# Designing a minibinder against a Cache domain-containing protein

The target is a Cache domain-containing protein from Pseudomonadota.

Target sequence: MGTPEEAQAMSQKAAALVNEKGEEAFGVFAAKDGGFIEKDLYVFCMDLEGNMLSHAVKPDLVGKNLKDFNKYGDHLFQDMIKVASDSGEGWVDYKWPYPGSDEVKDKTSYIIKNDKGFFCGVGAYK

Starting binder: GSEEAELLRRQVAEDSAELVIEFMAQVDYILPYRAQGSPERDAMLEAAVADFDRRDAEILARLDNQ

A model of the two together, with the target as the first chain:
Amino acid sequence: MGTPEEAQAMSQKAAALVNEKGEEAFGVFAAKDGGFIEKDLYVFCMDLEGNMLSHAVKPDLVGKNLKDFNKYGDHLFQDMIKVASDSGEGWVDYKWPYPGSDEVKDKTSYIIKNDKGFFCGVGAYK
Amino acid sequence: GSEEAELLRRQVAEDSAELVIEFMAQVDYILPYRAQGSPERDAMLEAAVADFDRRDAEILARLDNQ
Repeated sequence: MGTPEEAQAMSQKAAALVNEKGEEAFGVFAAKDGGFIEKDLYVFCMDLEGNMLSHAVKPDLVGKNLKDFNKYGDHLFQDMIKVASDSGEGWVDYKWPYPGSDEVKDKTSYIIKNDKGFFCGVGAYK
Repeated sequence: GSEEAELLRRQVAEDSAELVIEFMAQVDYILPYRAQGSPERDAMLEAAVADFDRRDAEILARLDNQ
């Protein structure tokens, strides 16, 4: 399992790559040997309206809006949008299903708004 | 459209969002097998994607069966 420190480092690399290449970065995030899938760490990107822009495992998972999702008691994507909009980057804590368990557990994502006007993040279980 | 059509679209959107979340959680379950090096993990990810696509199509088809 990846650590929050590893997730933050990957998130910082992801933001730098998007600032450099724009949406061309999404293919690098999906590549097995691109340096952006390690352990259970991967990159996702979302716009400020809550629409998915990229997911490393299913890149055509675009256009689905997740803003109002609250099944586990949090409005986690609204929290991410707020961090990206207000602070530019930061941690967002939320409840999320845990591998091999019937229970949800604490997860955190480091969110960074890029200069293209959207954000990406990498999550790790706490 | 009608009030009924708008309610259906909202319900479809909610179910679609939940399916996406279930998919993302399933990926988080599968990815730890990457460190174990495996065609098995790749097969599990492919199966998750296929299951998502099937269920997504079923959800969207409800807009045609109103």

All structures and binding changes here are computed predictions, not experimental observations.

## V20A, F23L and F52Q

What do V20A, F23L and F52Q do to the starting binder? The modelled interaction gets much weaker, and no reliable pose emerges. All three original side chains pack against target L61, with V20 also reaching K64 and L66. Shrinking two and making the third polar probably strips this patch of hydrophobic cover. The starting design remains the incumbent.

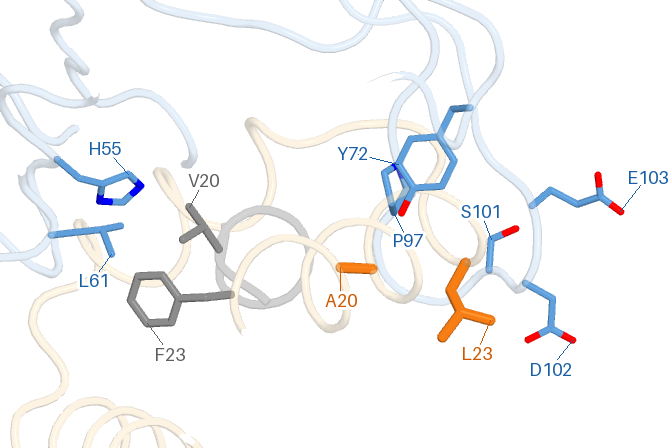
F23L and V20A overlaid on the earlier pose near target H55 and L61, with old side chains gray, new ones orange and target residues blue. Throughout, dashed lines are the polar contacts of just the one model drawn; the text counts only contacts that most of the models share.

## P32M

How does P32M fare in the binder's first helix? The predicted effect is positive. Proline touches target M1 and D40, whereas methionine keeps M1 and trades D40 for Y98 and Y125. Its long, flexible side chain seems well suited to these aromatic rings. This variant becomes the incumbent.

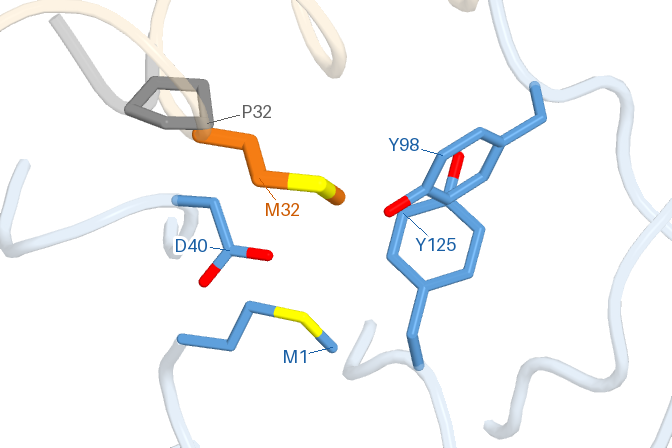
P32M with target M1, D40, Y98 and Y125.

## M32F

And with M32F at the same position? The modelled interaction is essentially unchanged. Phenylalanine keeps target M1 but exchanges the two tyrosines for P99, suggesting that the site accommodates different large hydrophobic residues. Methionine stays.

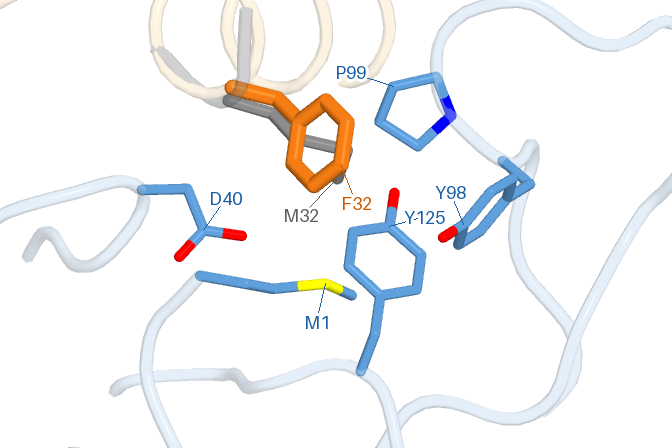
M32F with target M1, Y98, P99 and Y125.

## E3G, V20I and A25I

What follows from E3G, V20I and A25I together? The predicted effect is strongly negative, with the binder's placement uncertain. In the incumbent, E3 has no stable target contact, V20 rests on target L61, K64 and L66, and A25 meets P97. Either isoleucine could crowd the interface, while glycine could loosen the first helix. None is kept.

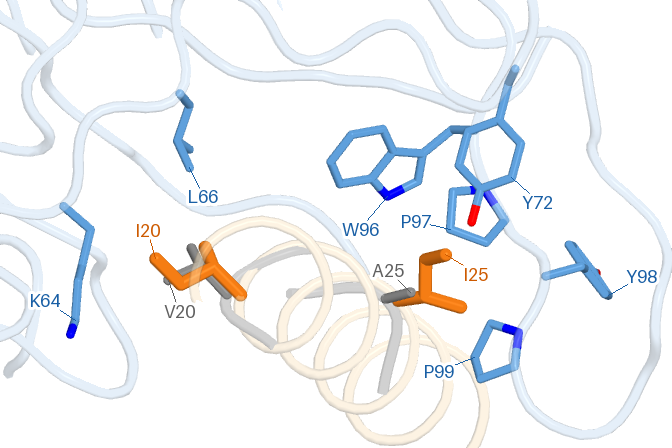
A25I and V20I overlaid on the earlier pose near target K64, L66, W96 and P97.

## M24V, Y29F and F52H

Does combining M24V, Y29F and F52H help? No, the modelled interaction weakens sharply and lacks a dependable pose. Valine may be too short to reach target H55 and W96 as M24 does. Y29, beside target P99, loses its hydroxyl, and histidine offers target K58 and L61 a more polar ring than F52. Their separate effects are unknown, and the incumbent stands.

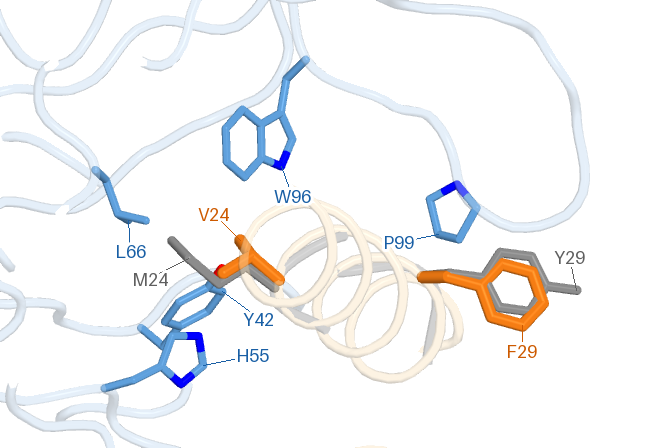
Y29F and M24V overlaid on the earlier pose near target H55, W96 and P99.

## Q36E

What about Q36E, in the binder's loop? Its predicted effect is large and negative, leaving no trustworthy pose. Glutamine hydrogen-bonds to the backbone of target I37. Glutamate has a similar shape but cannot donate a hydrogen bond, and its charge may be unwelcome near target D33 and E38. The replacement is dropped.

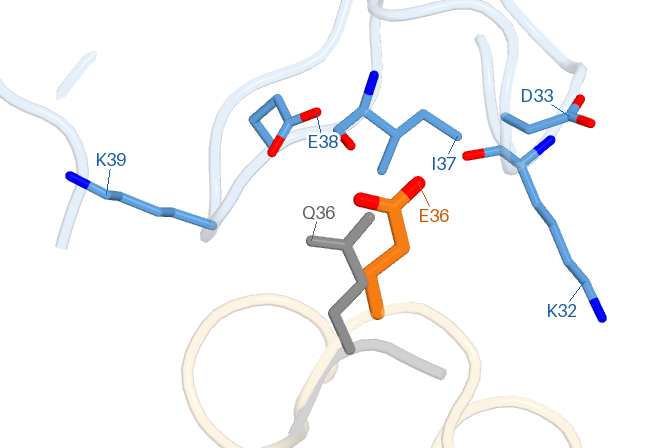
Q36E overlaid on the earlier pose near target D33, I37 and E38.

## S16G, A25V and Q36P

Where do S16G, A25V and Q36P lead? To a stronger modelled interaction and a new incumbent carrying all three. Valine keeps alanine's contact with target P97 and adds W96, while binder M24 picks up target M52. Glycine only grazes target K64, which serine packed against, and proline gives up the bond to I37.

The extra hydrophobic packing is a plausible cause, though no replacement is isolated. The I37 bond appears dispensable, making charge the likelier problem with Q36E.

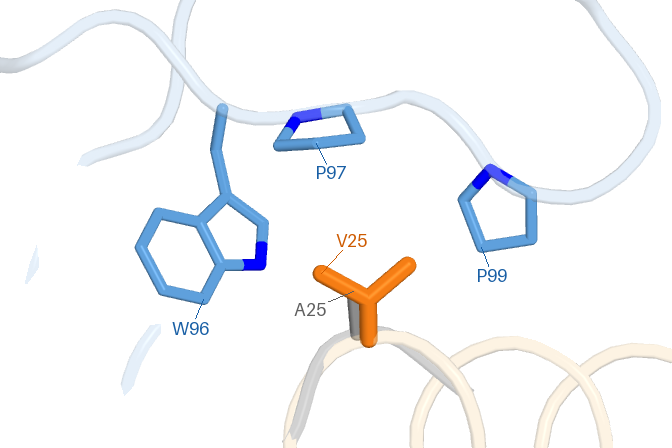
A25V with target W96, P97 and P99.

## Q11E

Does Q11E make a difference? The modelled interaction becomes far weaker, and the pose is uncertain. Q11 sits in the first helix without any lasting target contact, so the contacts do not explain this result. Glutamine stays.

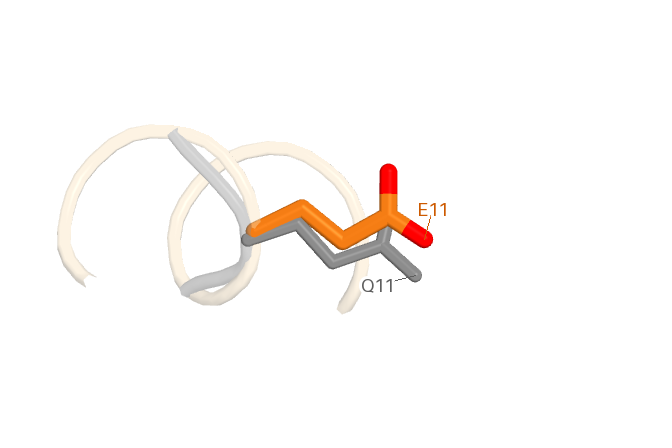
Q11E overlaid on the earlier pose, with no target residue close enough to draw.

## E18D, R41L and D53A

How do E18D, R41L and D53A perform? The predicted effect is heavily negative, with no settled binding position. Binder E18 forms a salt bridge with target K71, and D53 with K58, while R41 merely brushes I37. Shortening one acid and removing the other could cost both bridges. The incumbent holds.

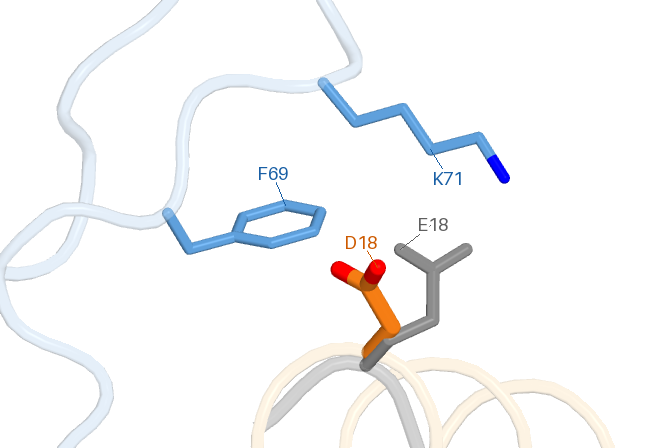
E18D overlaid on the earlier pose near target F69 and K71.

## F23T, L31D and L60K

What comes of F23T, L31D and L60K? A much weaker modelled interaction, without a credible pose. Threonine probably cannot cover target H55, V57, K58 and L61 as F23 does. L31 packs against target I37, D40 and Y42, so aspartate would put acid beside acid. L60 has only a glancing contact with target K64. All three are discarded.

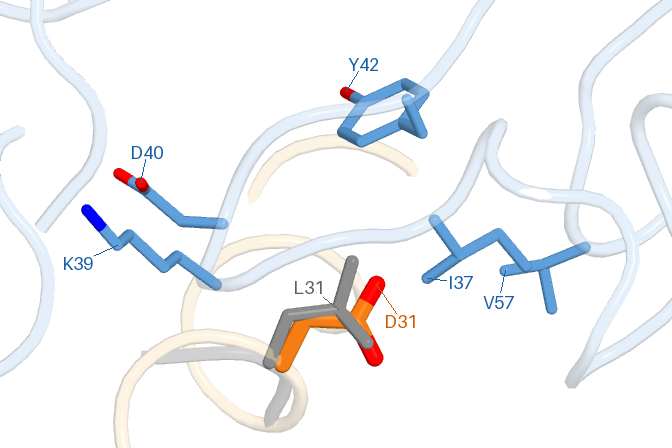
L31D overlaid on the earlier pose near target I37, D40 and Y42.

## F23L

What does F23L do alone? The predicted effect is severely negative, and the binder cannot be placed reliably. Leucine is still hydrophobic, so the loss suggests that the surface from target H55 to L61 needs a broad, flat ring. This replacement might by itself account for the first variant's result. F23 is retained.

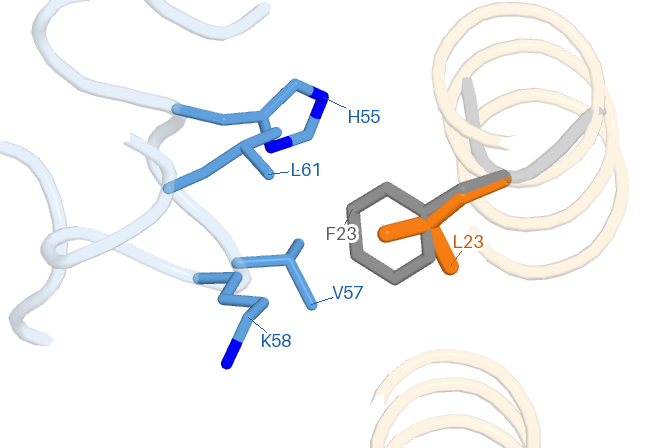
F23L overlaid on the earlier pose near target H55, V57, K58 and L61.

## I21M, F23L and V25L

Does the picture change when I21M and V25L accompany F23L? The modelled interaction again falls far below the incumbent's, with the pose unresolved. Binder I21 normally meets target F69, F77 and W96, and V25 meets W96 and P97. Because F23L is so costly alone, little can be inferred about the other two. None carries forward.

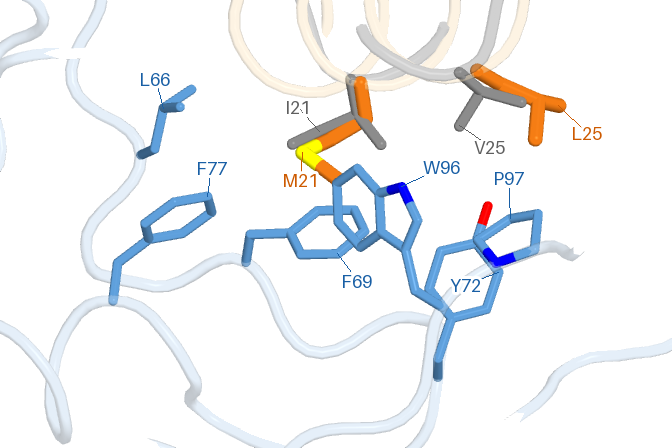
I21M and V25L overlaid on the earlier pose near target F69, F77, W96 and P97.

## V27K, Y29R and L60E

What is the effect of V27K, Y29R and L60E? It is predicted to be strongly negative, and no convincing pose forms. Binder V27 lies against target H55 and V57, Y29 against P99 and G100, and L60 just within reach of K64. Long, charged side chains probably suit the first two, largely uncharged, patches poorly. The incumbent remains.

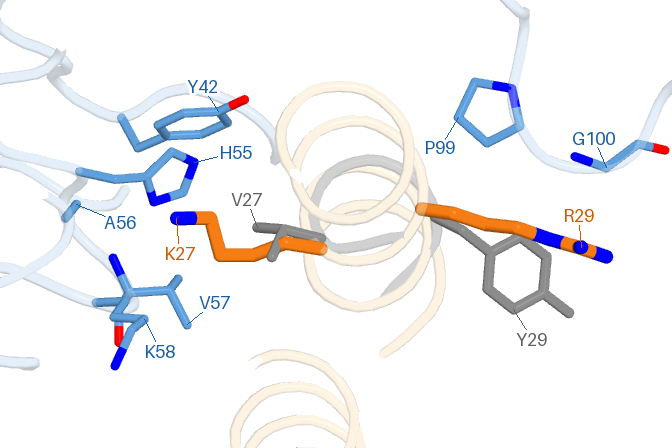
V27K and Y29R overlaid on the earlier pose near target H55, V57, P99 and G100.

## D28N, Y33W and D42E

How does the binder respond to D28N, Y33W and D42E? The modelled interaction gets far weaker, leaving its geometry in doubt. D28 hydrogen-bonds to target Y42 and W96 and forms a salt bridge with K107, which neutral asparagine cannot do. Tryptophan lacks the hydroxyl that likely links Y33 to the target's P99 backbone. D42E preserves the charge that pairs with target K32. The set is rejected.

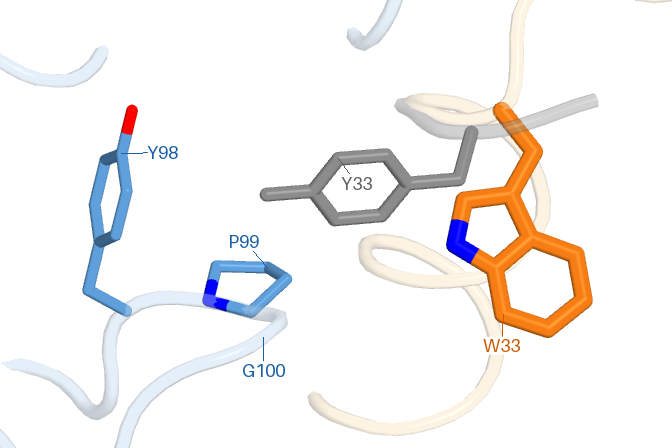
Y33W overlaid on the earlier pose near target Y98, P99 and G100.

## M24L

Is M24L tolerated? Its predicted effect is sharply negative, with no secure pose. Methionine fits against target M52, H55 and W96. Leucine, like the valine tried earlier, is shorter and branched, so this site may need a slender, flexible chain. M24 stays.

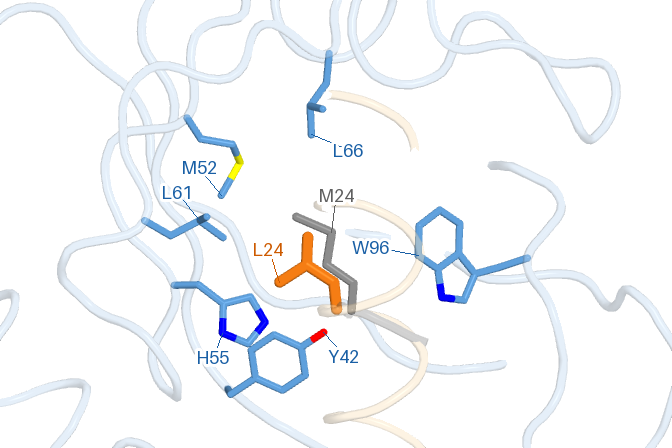
M24L overlaid on the earlier pose near target M52, H55 and W96.

## A17P, E18N and F23M

What happens with A17P, E18N and F23M? The modelled interaction weakens greatly, and the pose is unreliable. A17 only skims target N65 and L66, but proline could kink the binder's helix. Asparagine cannot keep the salt bridge to target K71, and methionine removes the ring beside H55. Any could contribute, and none is adopted.

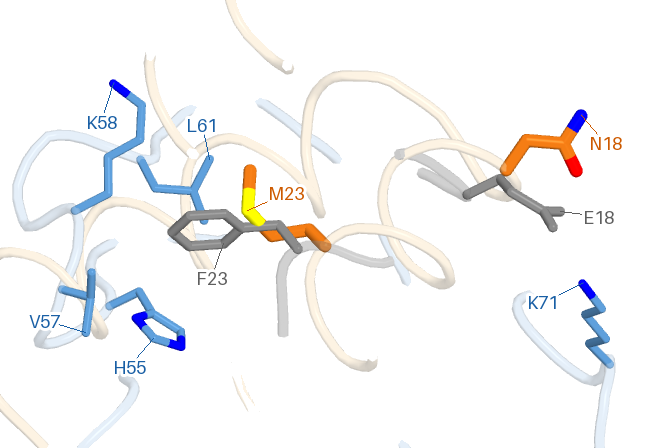
F23M and E18N overlaid on the earlier pose near target H55, K58 and K71.

## F23Y, D42E and E58R

How do F23Y, D42E and E58R compare with the incumbent? The predicted effect is positive, and all three are kept. Tyrosine still packs against target H55 and K58 and adds hydrogen bonds to their backbones, although it loses V57 and L61. Binder E42 touches target K32 without the former salt bridge, and binder position 58 has no persistent contact either way.

Elsewhere, binder D28 gains packing on target Y42, while binder V20, V27 and V49 lose target L61, V57 and K58, respectively. Tyrosine's new bonds plausibly drive the improvement, but F23Y is not tested alone.

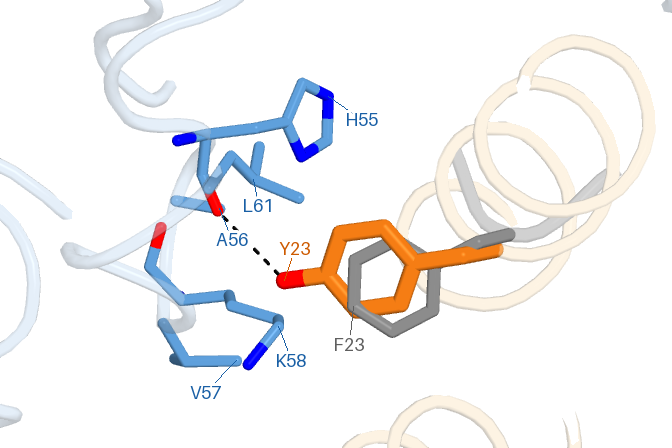
F23Y with target H55, V57, K58 and L61.

## What this target wants from a binder

The best design carries S16G, F23Y, A25V, P32M, Q36P, D42E and E58R. Its modelled interaction is far stronger than the starting design's, and its interface is predicted with confidence.

Final binder: GSEEAELLRRQVAEDGAELVIEYMVQVDYILMYRAPGSPEREAMLEAAVADFDRRDARILARLDNQ

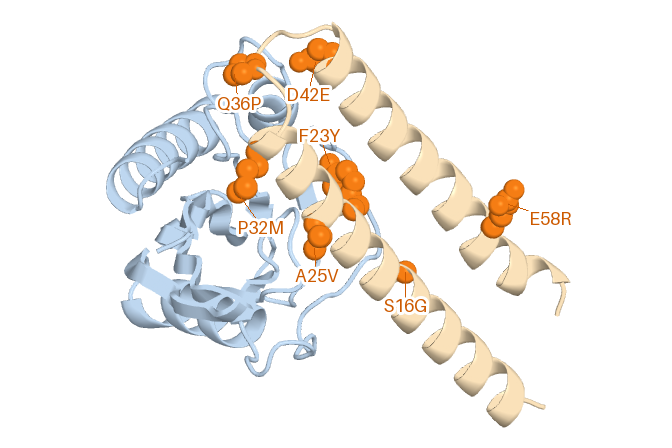
The final complex, with the target pale blue, the binder pale orange and side chains that differ from the start as orange spheres.

The predictions favor a mostly hydrophobic first helix. The clearest preferences are an aromatic ring at binder position 23 beside target H55, methionine at 24 against M52 and W96, and methionine or phenylalanine at 32 near M1. Evidence from combined replacements also supports valine at 25 and nonpolar side chains at 20, 21, 27, 31 and 52, with tyrosines at 29 and 33 against target P99.

The best model also pairs binder acids with target lysines: E18 with K71, D28 with K107, D53 with K58 and D56 with K64. These look worth preserving, though none is tested alone.

The predictions argue against removing the ring at binder position 23, branching at 24, putting charges on the hydrophobic face, and introducing glutamate at 11 or 36.